Mutations in a nanobody designed against a molybdopterin synthase sulfur carrier subunit

Target, the Arenicella sulfur carrier subunit or possibly one domain of it: MIKVRLFAHLRELAGTDTLEIPIGVMRTTGDLLDGLTPYAPSALIEALDDQSAMISVDQRYAGWEAPLHDGAEVGILPPVSGG

Starting nanobody (VHH): DVQLVESGGGLVQPGGSLRLSCAASGRTSSIQLTGWFRQAPGKAREFVVAIDRDGSTIDAVSLEGRFTISRDNAKNTVYLQINSLRPEDTAVYYCASEVDDDDDDDDGGYAFTYWGQGTLVTVSS

Modelled complex:
Amino acid sequence: MIKVRLFAHLRELAGTDTLEIPIGVMRTTGDLLDGLTPYAPSALIEALDDQSAMISVDQRYAGWEAPLHDGAEVGILPPVSGG
Amino acid sequence: DVQLVESGGGLVQPGGSLRLSCAASGRTSSIQLTGWFRQAPGKAREFVVAIDRDGSTIDAVSLEGRFTISRDNAKNTVYLQINSLRPEDTAVYYCASEVDDDDDDDDGGYAFTYWGQGTLVTVSS
Repeated sequence: MIKVRLFAHLRELAGTDTLEIPIGVMRTTGDLLDGLTPYAPSALIEALDDQSAMISVDQRYAGWEAPLHDGAEVGILPPVSGG
Repeated sequence: DVQLVESGGGLVQPGGSLRLSCAASGRTSSIQLTGWFRQAPGKAREFVVAIDRDGSTIDAVSLEGRFTISRDNAKNTVYLQINSLRPEDTAVYYCASEVDDDDDDDDGGYAFTYWGQGTLVTVSS
């Protein structure tokens, strides 16, 4: 299982501050959108679709090409390009 | 709207310490996440650390835990403590905030929409 923490207004898009999803075939953070799609509202998936959000693994910044392991805590933060 | 003002930058020797401040004004109760970023001349802007409204923090791995973020809610101010400074830490440091925008008046939506002007940190050997 992967624990996904959502920060800031991403919580509102998801309707929750955490999601737990099976690791399945995910191997890196680049696989997150596919892994989240069955478990998250479409509004959240659409907000993440361009991979502009910042991603952490186990409370460390990781980006979208970092390894995932079973039991990891993934954080999703807003992108930097707001203005 | 939210306004952010950084302060505390300056010239410091390697191995020294510095505390930066990010004072927020305006609709500060709408702030969901405040982060610090830095940019050296000719380099890409780099994420440093962030703190959300419940106190959870996220650090950049490349900074080896030398950067600590904290918040004083009574003063609407977020601090960045920088220890064991190195010449490669020389950069303009920016604070930025993501706010709860139920009105969706801004074009950013869920991004770090509000930015300070930056404060320069110079570490010279």

The site on the target combines strand residues (Arg5, Phe7, Ala8, Met54, Leu77), a helix bearing His9, Arg11 and Glu12, the Gln59–Tyr61 loop and the tail from Pro78 onward. The nanobody meets it with all three CDRs and part of its framework. Numbering is sequential along each chain, with no antibody scheme applied. Structures and effects on binding are informed estimates from computation, not measurements. Each mutant is made from, and compared with, the working design, which is the best so far.

1. G109L with F112D is predicted to impair binding, and the starting sequence remains the working design. In CDR3, Gly109 only grazes the target's His9, whereas Phe112 lies against the target's Met54, Pro78 and Val80 and shares a backbone hydrogen bond with Pro79. Placing a charge on that nonpolar patch is a plausible cause, but the mutant cannot be positioned reliably and the two mutations are not separated.

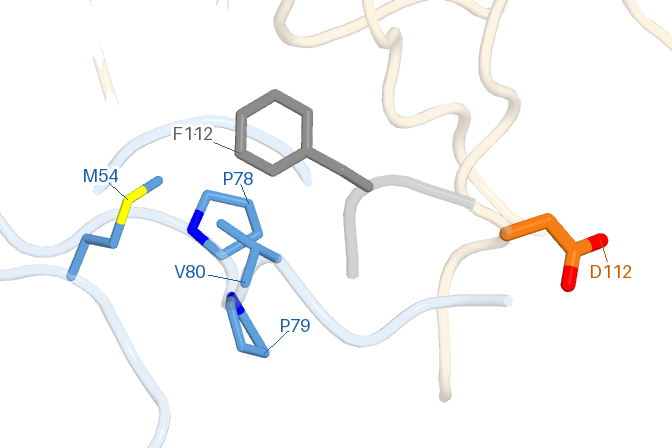
F112D laid onto the earlier design's pose near target Met54, Pro78, Pro79 and Val80, with the old side chain gray, the new one orange and target residues blue. Only one of the repeated predictions is pictured each time, with dashes for its possible hydrogen bonds; the description keeps to bonds found in a majority of the models.

2. E98W is expected to make little difference and is not kept. Glu98 in CDR3 touches the target's Ala8, His9 and Pro78 and hydrogen-bonds to His9. Tryptophan instead covers Met54, Pro78 and Val80 and bonds to the Pro79 backbone. The nanobody shifts: its Asp52 and Asp54 lose their salt bridges to target Arg11, while Asp52 gains one to target Arg5. These gains and losses may cancel.

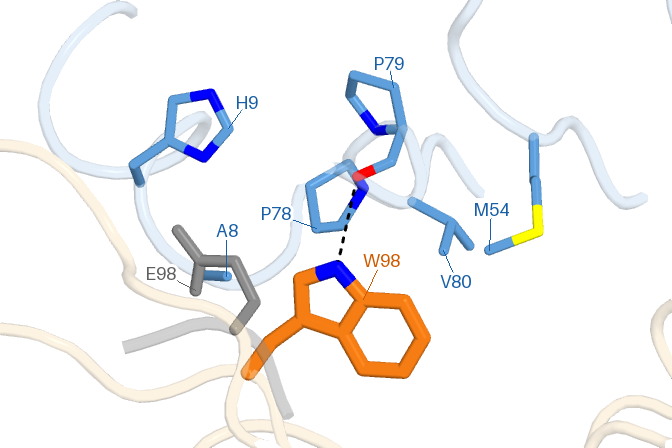
E98W beside target Ala8, His9, Met54 and Pro78–Val80.

3. S56W with E98W is predicted to improve binding, and this mutant becomes the working design. Ser56 in CDR2 offers a hydrogen bond to target Arg5, whereas tryptophan spreads across Arg5, Phe7, Gln59 and Glu73. As the pose shifts, the nanobody's Trp98 again settles on target Met54, Pro78 and Val80, and its Thr57 gains a backbone hydrogen bond to target Gln59. Since E98W alone is neutral, the gain probably comes from Trp56, by itself or in concert with Trp98.

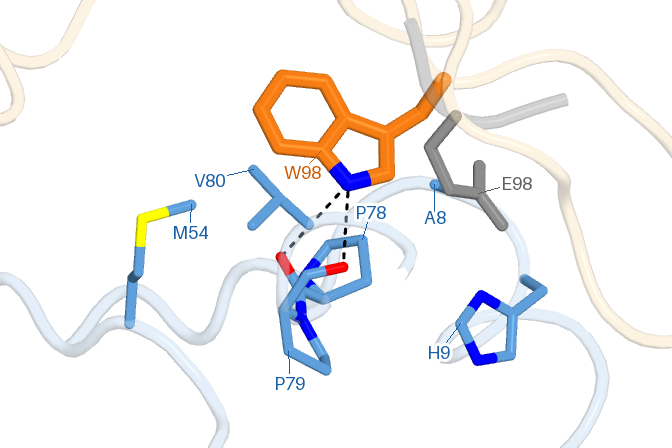
E98W in the double mutant, with target Ala8, His9, Met54 and Pro78–Val80.

4. A111T is expected to help greatly and is carried forward. Ala111 in CDR3 touches only the target's His9. Threonine fits against Ala8, His9 and Pro78 and hydrogen-bonds to both the backbone and side chain of His9. With a methyl and a hydroxyl on one short branch, it appears well suited to this partly polar spot, which the nanobody's Glu98 contacted before its replacement.

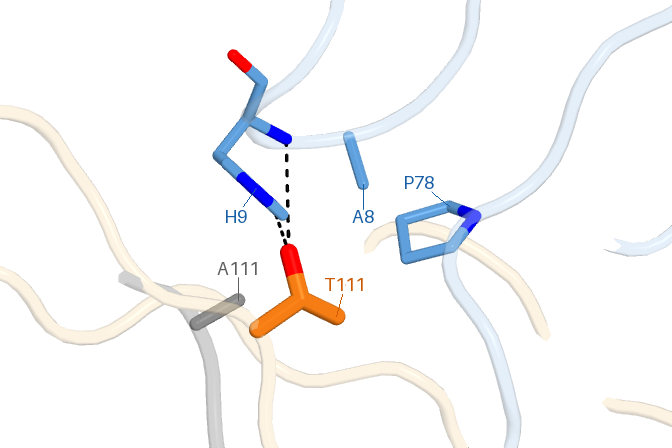
A111T beside target Ala8, His9 and Pro78.

5. L33G with T111S is predicted to be severely damaging, and neither is kept. Leu33 in CDR1 rests on the target's Phe7 and Leu77, where glycine makes no lasting contact. The pose changes, and the nanobody's Ser111 ends up at target Pro79 and Ser81, without threonine's bonds to His9. A hydroxyl alone does not hold that arrangement here, although the loss of either the leucine or the threonine methyl could be responsible.

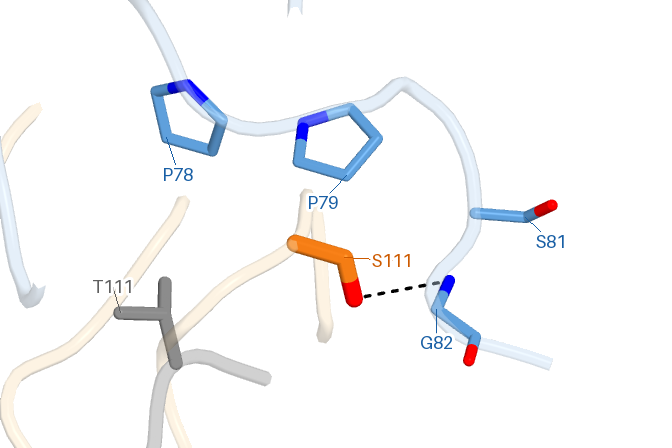
T111S, with the old binder laid onto the new pose, near target Pro78, Pro79, Ser81 and Gly82.

6. The reversion W56S is expected to hurt badly, so Trp56 stays. Serine recovers its hydrogen bond to target Arg5 but cannot cover Phe7 and Gln59 as the ring does. The nanobody also loses the contact of Leu33 with target Phe7, the salt bridge from Asp52 to target Arg11 and the backbone bond from Thr57 to target Gln59. This single mutation suggests that the tryptophan steadies its neighbors as well as contributing its own surface.

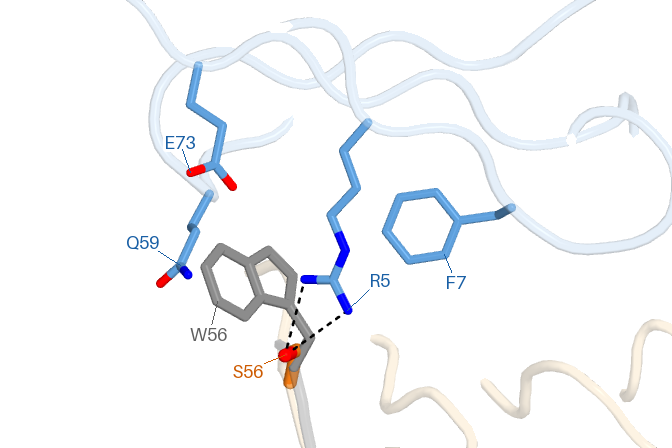
W56S beside target Arg5, Phe7, Gln59 and Glu73.

7. Q32F with T57H is predicted to impair binding sharply, and the pair is dropped. Phenylalanine in CDR1 keeps the contact of Gln32 with target Ala8 and adds Pro78, while histidine in CDR2 preserves the backbone bond of Thr57 to target Gln59. These local contacts do not explain the decline. Elsewhere, the nanobody's Leu33, Asp52 and Trp98 part from target Phe7, Arg11 and Leu77, respectively, so one or both bulkier residues may disturb the overall fit.

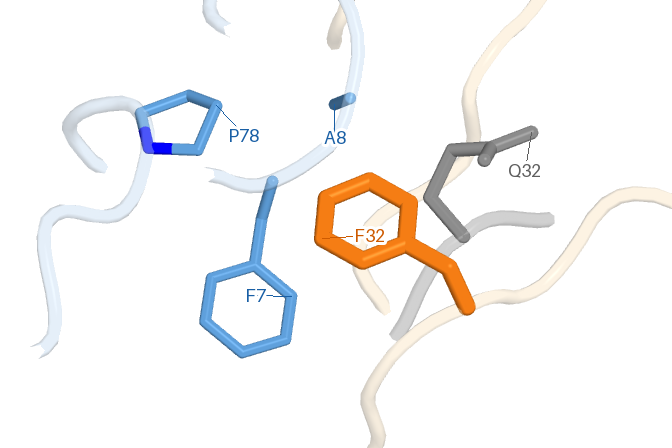
Q32F beside target Phe7, Ala8 and Pro78.

8. W56K is predicted to be highly damaging and is not adopted. Lysine reaches target Arg5, bringing like charges together, and gives up the tryptophan's contacts with Phe7 and Gln59. The nanobody's Leu33, Asp52 and Thr57 lose the same interactions as with W56S, although its Gln32 gains a hydrogen bond to target Arg11. Because uncharged serine also fares poorly, the missing ring is a likelier explanation than repulsion alone.

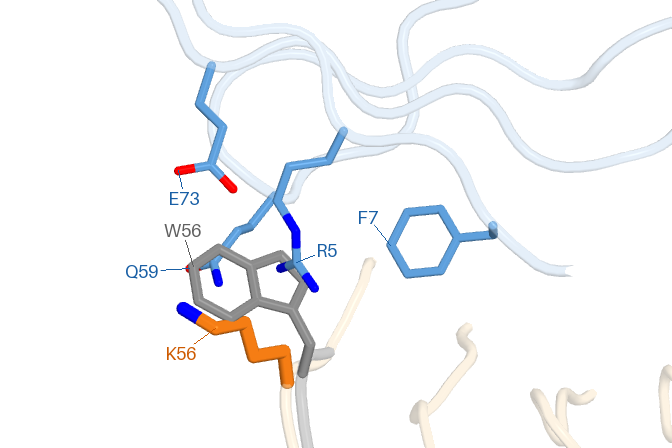
W56K beside target Arg5, Phe7, Gln59 and Glu73.

9. Q32E with I58L is predicted to be tolerated, leaving the working design unchanged. Glutamate in CDR1 stays on target Ala8 and adds a salt bridge to Arg11. In CDR2, Ile58 touches the target's Ser56 and Tyr61, and leucine extends this to Gln59, Arg60 and Leu77. The added contacts bring no net benefit, perhaps because pairing a charge barely repays the cost of removing its water.

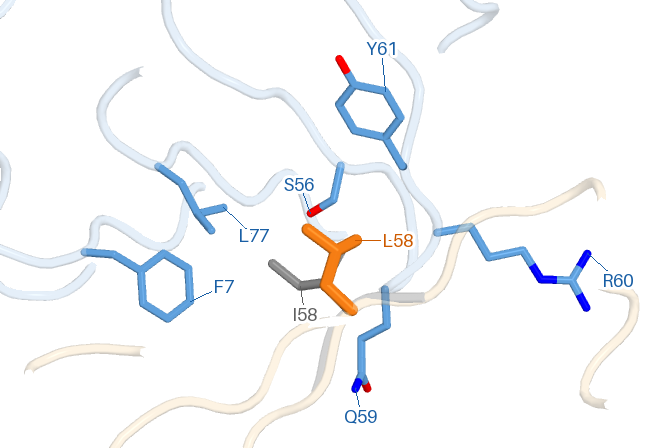
I58L among target Phe7, Ser56, Gln59–Tyr61 and Leu77.

10. T57S with I58L is predicted to be advantageous, and both mutations enter the working design. Serine retains the backbone bond of Thr57 to target Gln59. Leucine keeps the isoleucine's contacts with target Ser56 and Tyr61 and adds Gln59 and Leu77, while the nanobody's Trp56 gains a hydrogen bond to target Glu73. Removing two β-branched residues may let CDR2 sit more closely, but neither mutation is tested alone.

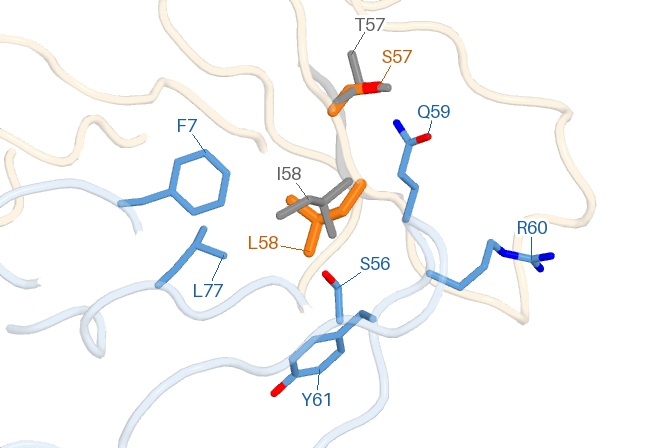
I58L and T57S with target Phe7, Ser56, Gln59–Tyr61 and Leu77.

11. G109L alone is expected neither to help nor to hurt, and it is not kept. Gly109 in CDR3 brushes the target's His9 and Glu12, and leucine leans on Glu12. A charged helix surface presumably offers a nonpolar side chain little to gain.

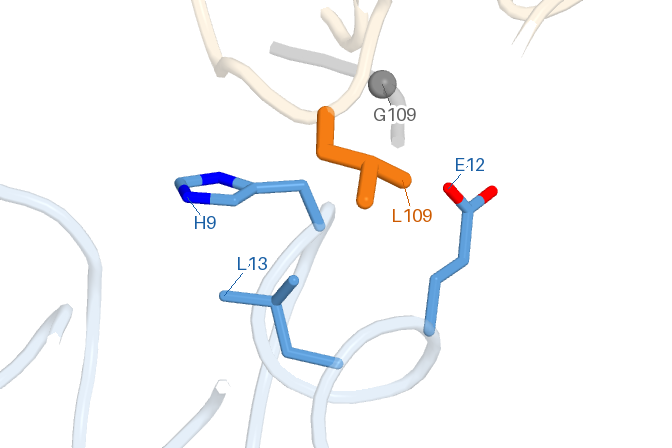
G109L beside target His9, Glu12 and Leu13.

12. F112D alone is predicted to be tolerated, without displacing the working design. Neither phenylalanine nor aspartate at this CDR3 position now makes a stable contact with the target. In the starting design Phe112 lies on target Met54, Pro78 and Val80, a patch since taken over by the nanobody's Trp98. That may be why the mutation is neutral here yet part of a damaging pair in mutant 1.

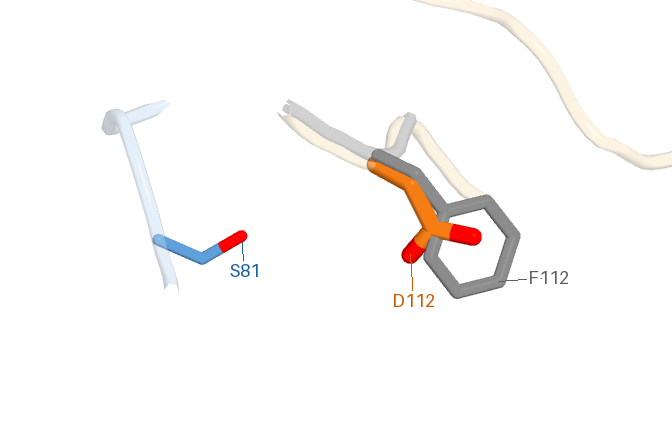
F112D near target Ser81.

13. D100A with T113I is expected to hurt substantially, and both original CDR3 residues are retained. Asp100 touches the target's Ala8 and His9 and hydrogen-bonds to the His9 backbone; alanine loses these contacts, along with the unfavorable proximity to Glu12. Thr113 lies on target Val80 and Ser81 and bonds to the backbone and side chain of Ser81, whereas isoleucine keeps only Val80. The nanobody's Asp52 also leaves target Arg11, and its Trp98 leaves target Leu77 and Val80. The lost hydrogen bonds probably matter, though the mutations' separate shares are unknown.

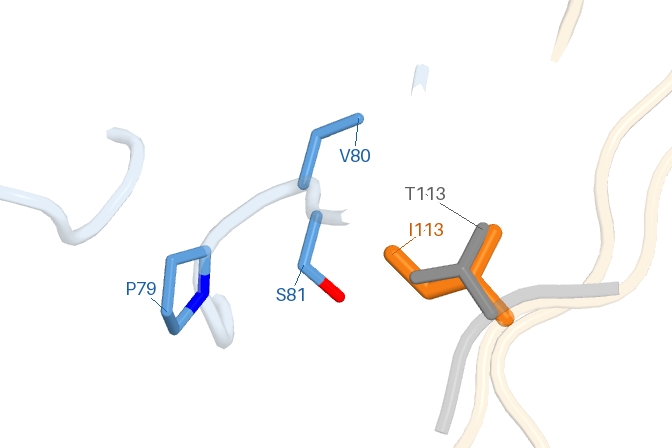
T113I beside target Pro79, Val80 and Ser81.

14. D107G with G109L has no appreciable predicted effect on binding and is set aside. In CDR3, Asp107 has no persistent target contact and its replacement only skims Glu12. Leucine at 109, like glycine, stays at the fringe, here near target His9 and Leu13. The nanobody's Asp100 is no longer close to target Glu12, but easing that repulsion yields no evident gain.

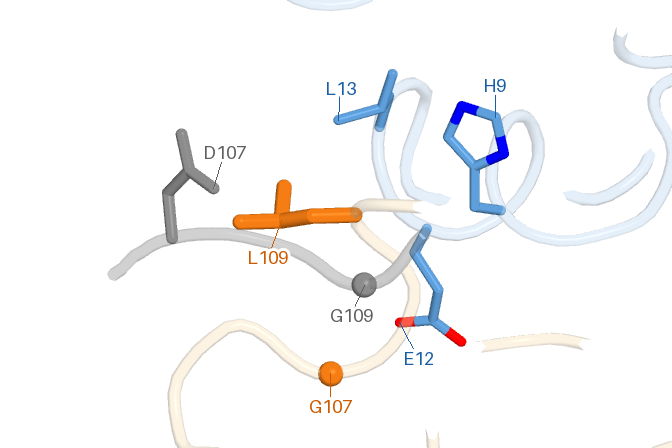
G109L and D107G near target His9, Glu12 and Leu13.

15. R53K is predicted to leave binding much as it is, so Arg53 remains. This CDR2 arginine has no consistent contact with the target, while lysine approaches the like-charged target Arg11. The mutation conserves charge and removes no interaction, which probably explains the indifference.

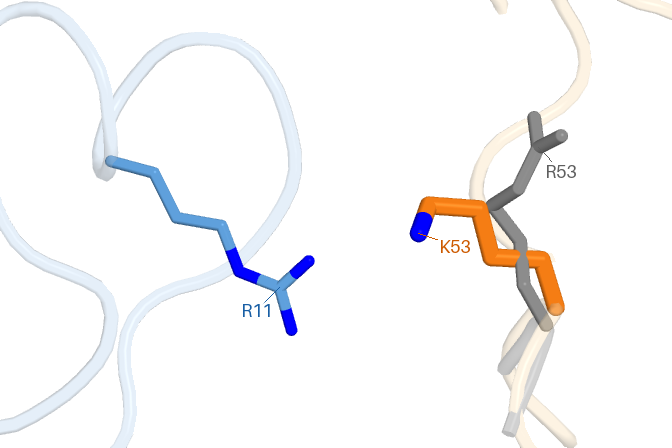
R53K near target Arg11.

16. G108S with G109L is predicted to be tolerated but no better, and it is not taken up. Gly108 grazes target Glu12, and serine makes no sustained contact. Leucine at 109 trades the glycine's glancing contacts with target His9 and Glu12 for equally light ones with His9 and Leu13. This stretch of CDR3 seems to contribute little to the interface.

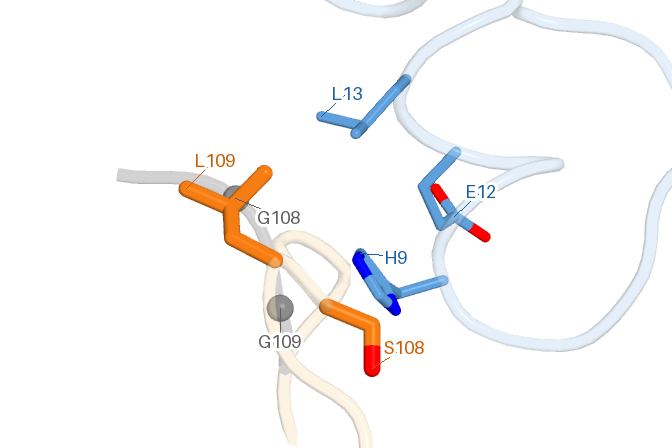
G109L and G108S near target His9, Glu12 and Leu13.

The best design overall is mutant 10, which carries S56W, T57S, I58L, E98W and A111T. Its interface is modelled with confidence, and it is predicted to bind far better than the starting nanobody.

Final sequence: DVQLVESGGGLVQPGGSLRLSCAASGRTSSIQLTGWFRQAPGKAREFVVAIDRDGWSLDAVSLEGRFTISRDNAKNTVYLQINSLRPEDTAVYYCASWVDDDDDDDDGGYTFTYWGQGTLVTVSS

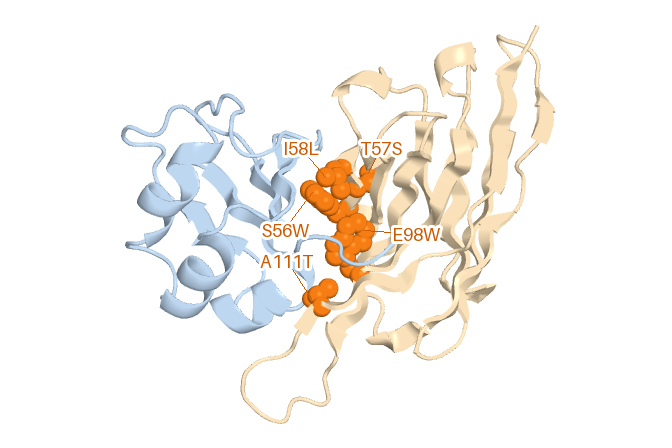
The whole final complex, with the target pale blue, the nanobody pale orange and side chains that differ from the start as orange spheres.

Against this target, the predictions most clearly favor tryptophan at nanobody position 56, spanning target Arg5, Phe7 and Gln59, and threonine at nanobody position 111, hydrogen-bonded to target His9. With less direct support, they favor large nonpolar side chains (Leu33, Leu58, Trp98 and framework Phe37, Phe47 and Trp115) over the surface formed by target Phe7, Met54, Tyr61, Leu77, Pro78 and Val80. Polar partners complete the modelled interface: the nanobody's Asp52 for target Arg11, Asp100 for target His9, Thr113 for target Ser81, and the backbone of Ser57 and Asp59 for the target's Gln59–Tyr61 loop.

The predictions disfavor serine or lysine at nanobody position 56. They also argue against shrinking 33 and 111 together, enlarging 32 and 57 together, or stripping the polar groups from 100 and 113. The mutations tried at 53, 107–109 and 112 offer no expected gain, and a charge at 112 appears acceptable where that position is clear of the target's nonpolar patch.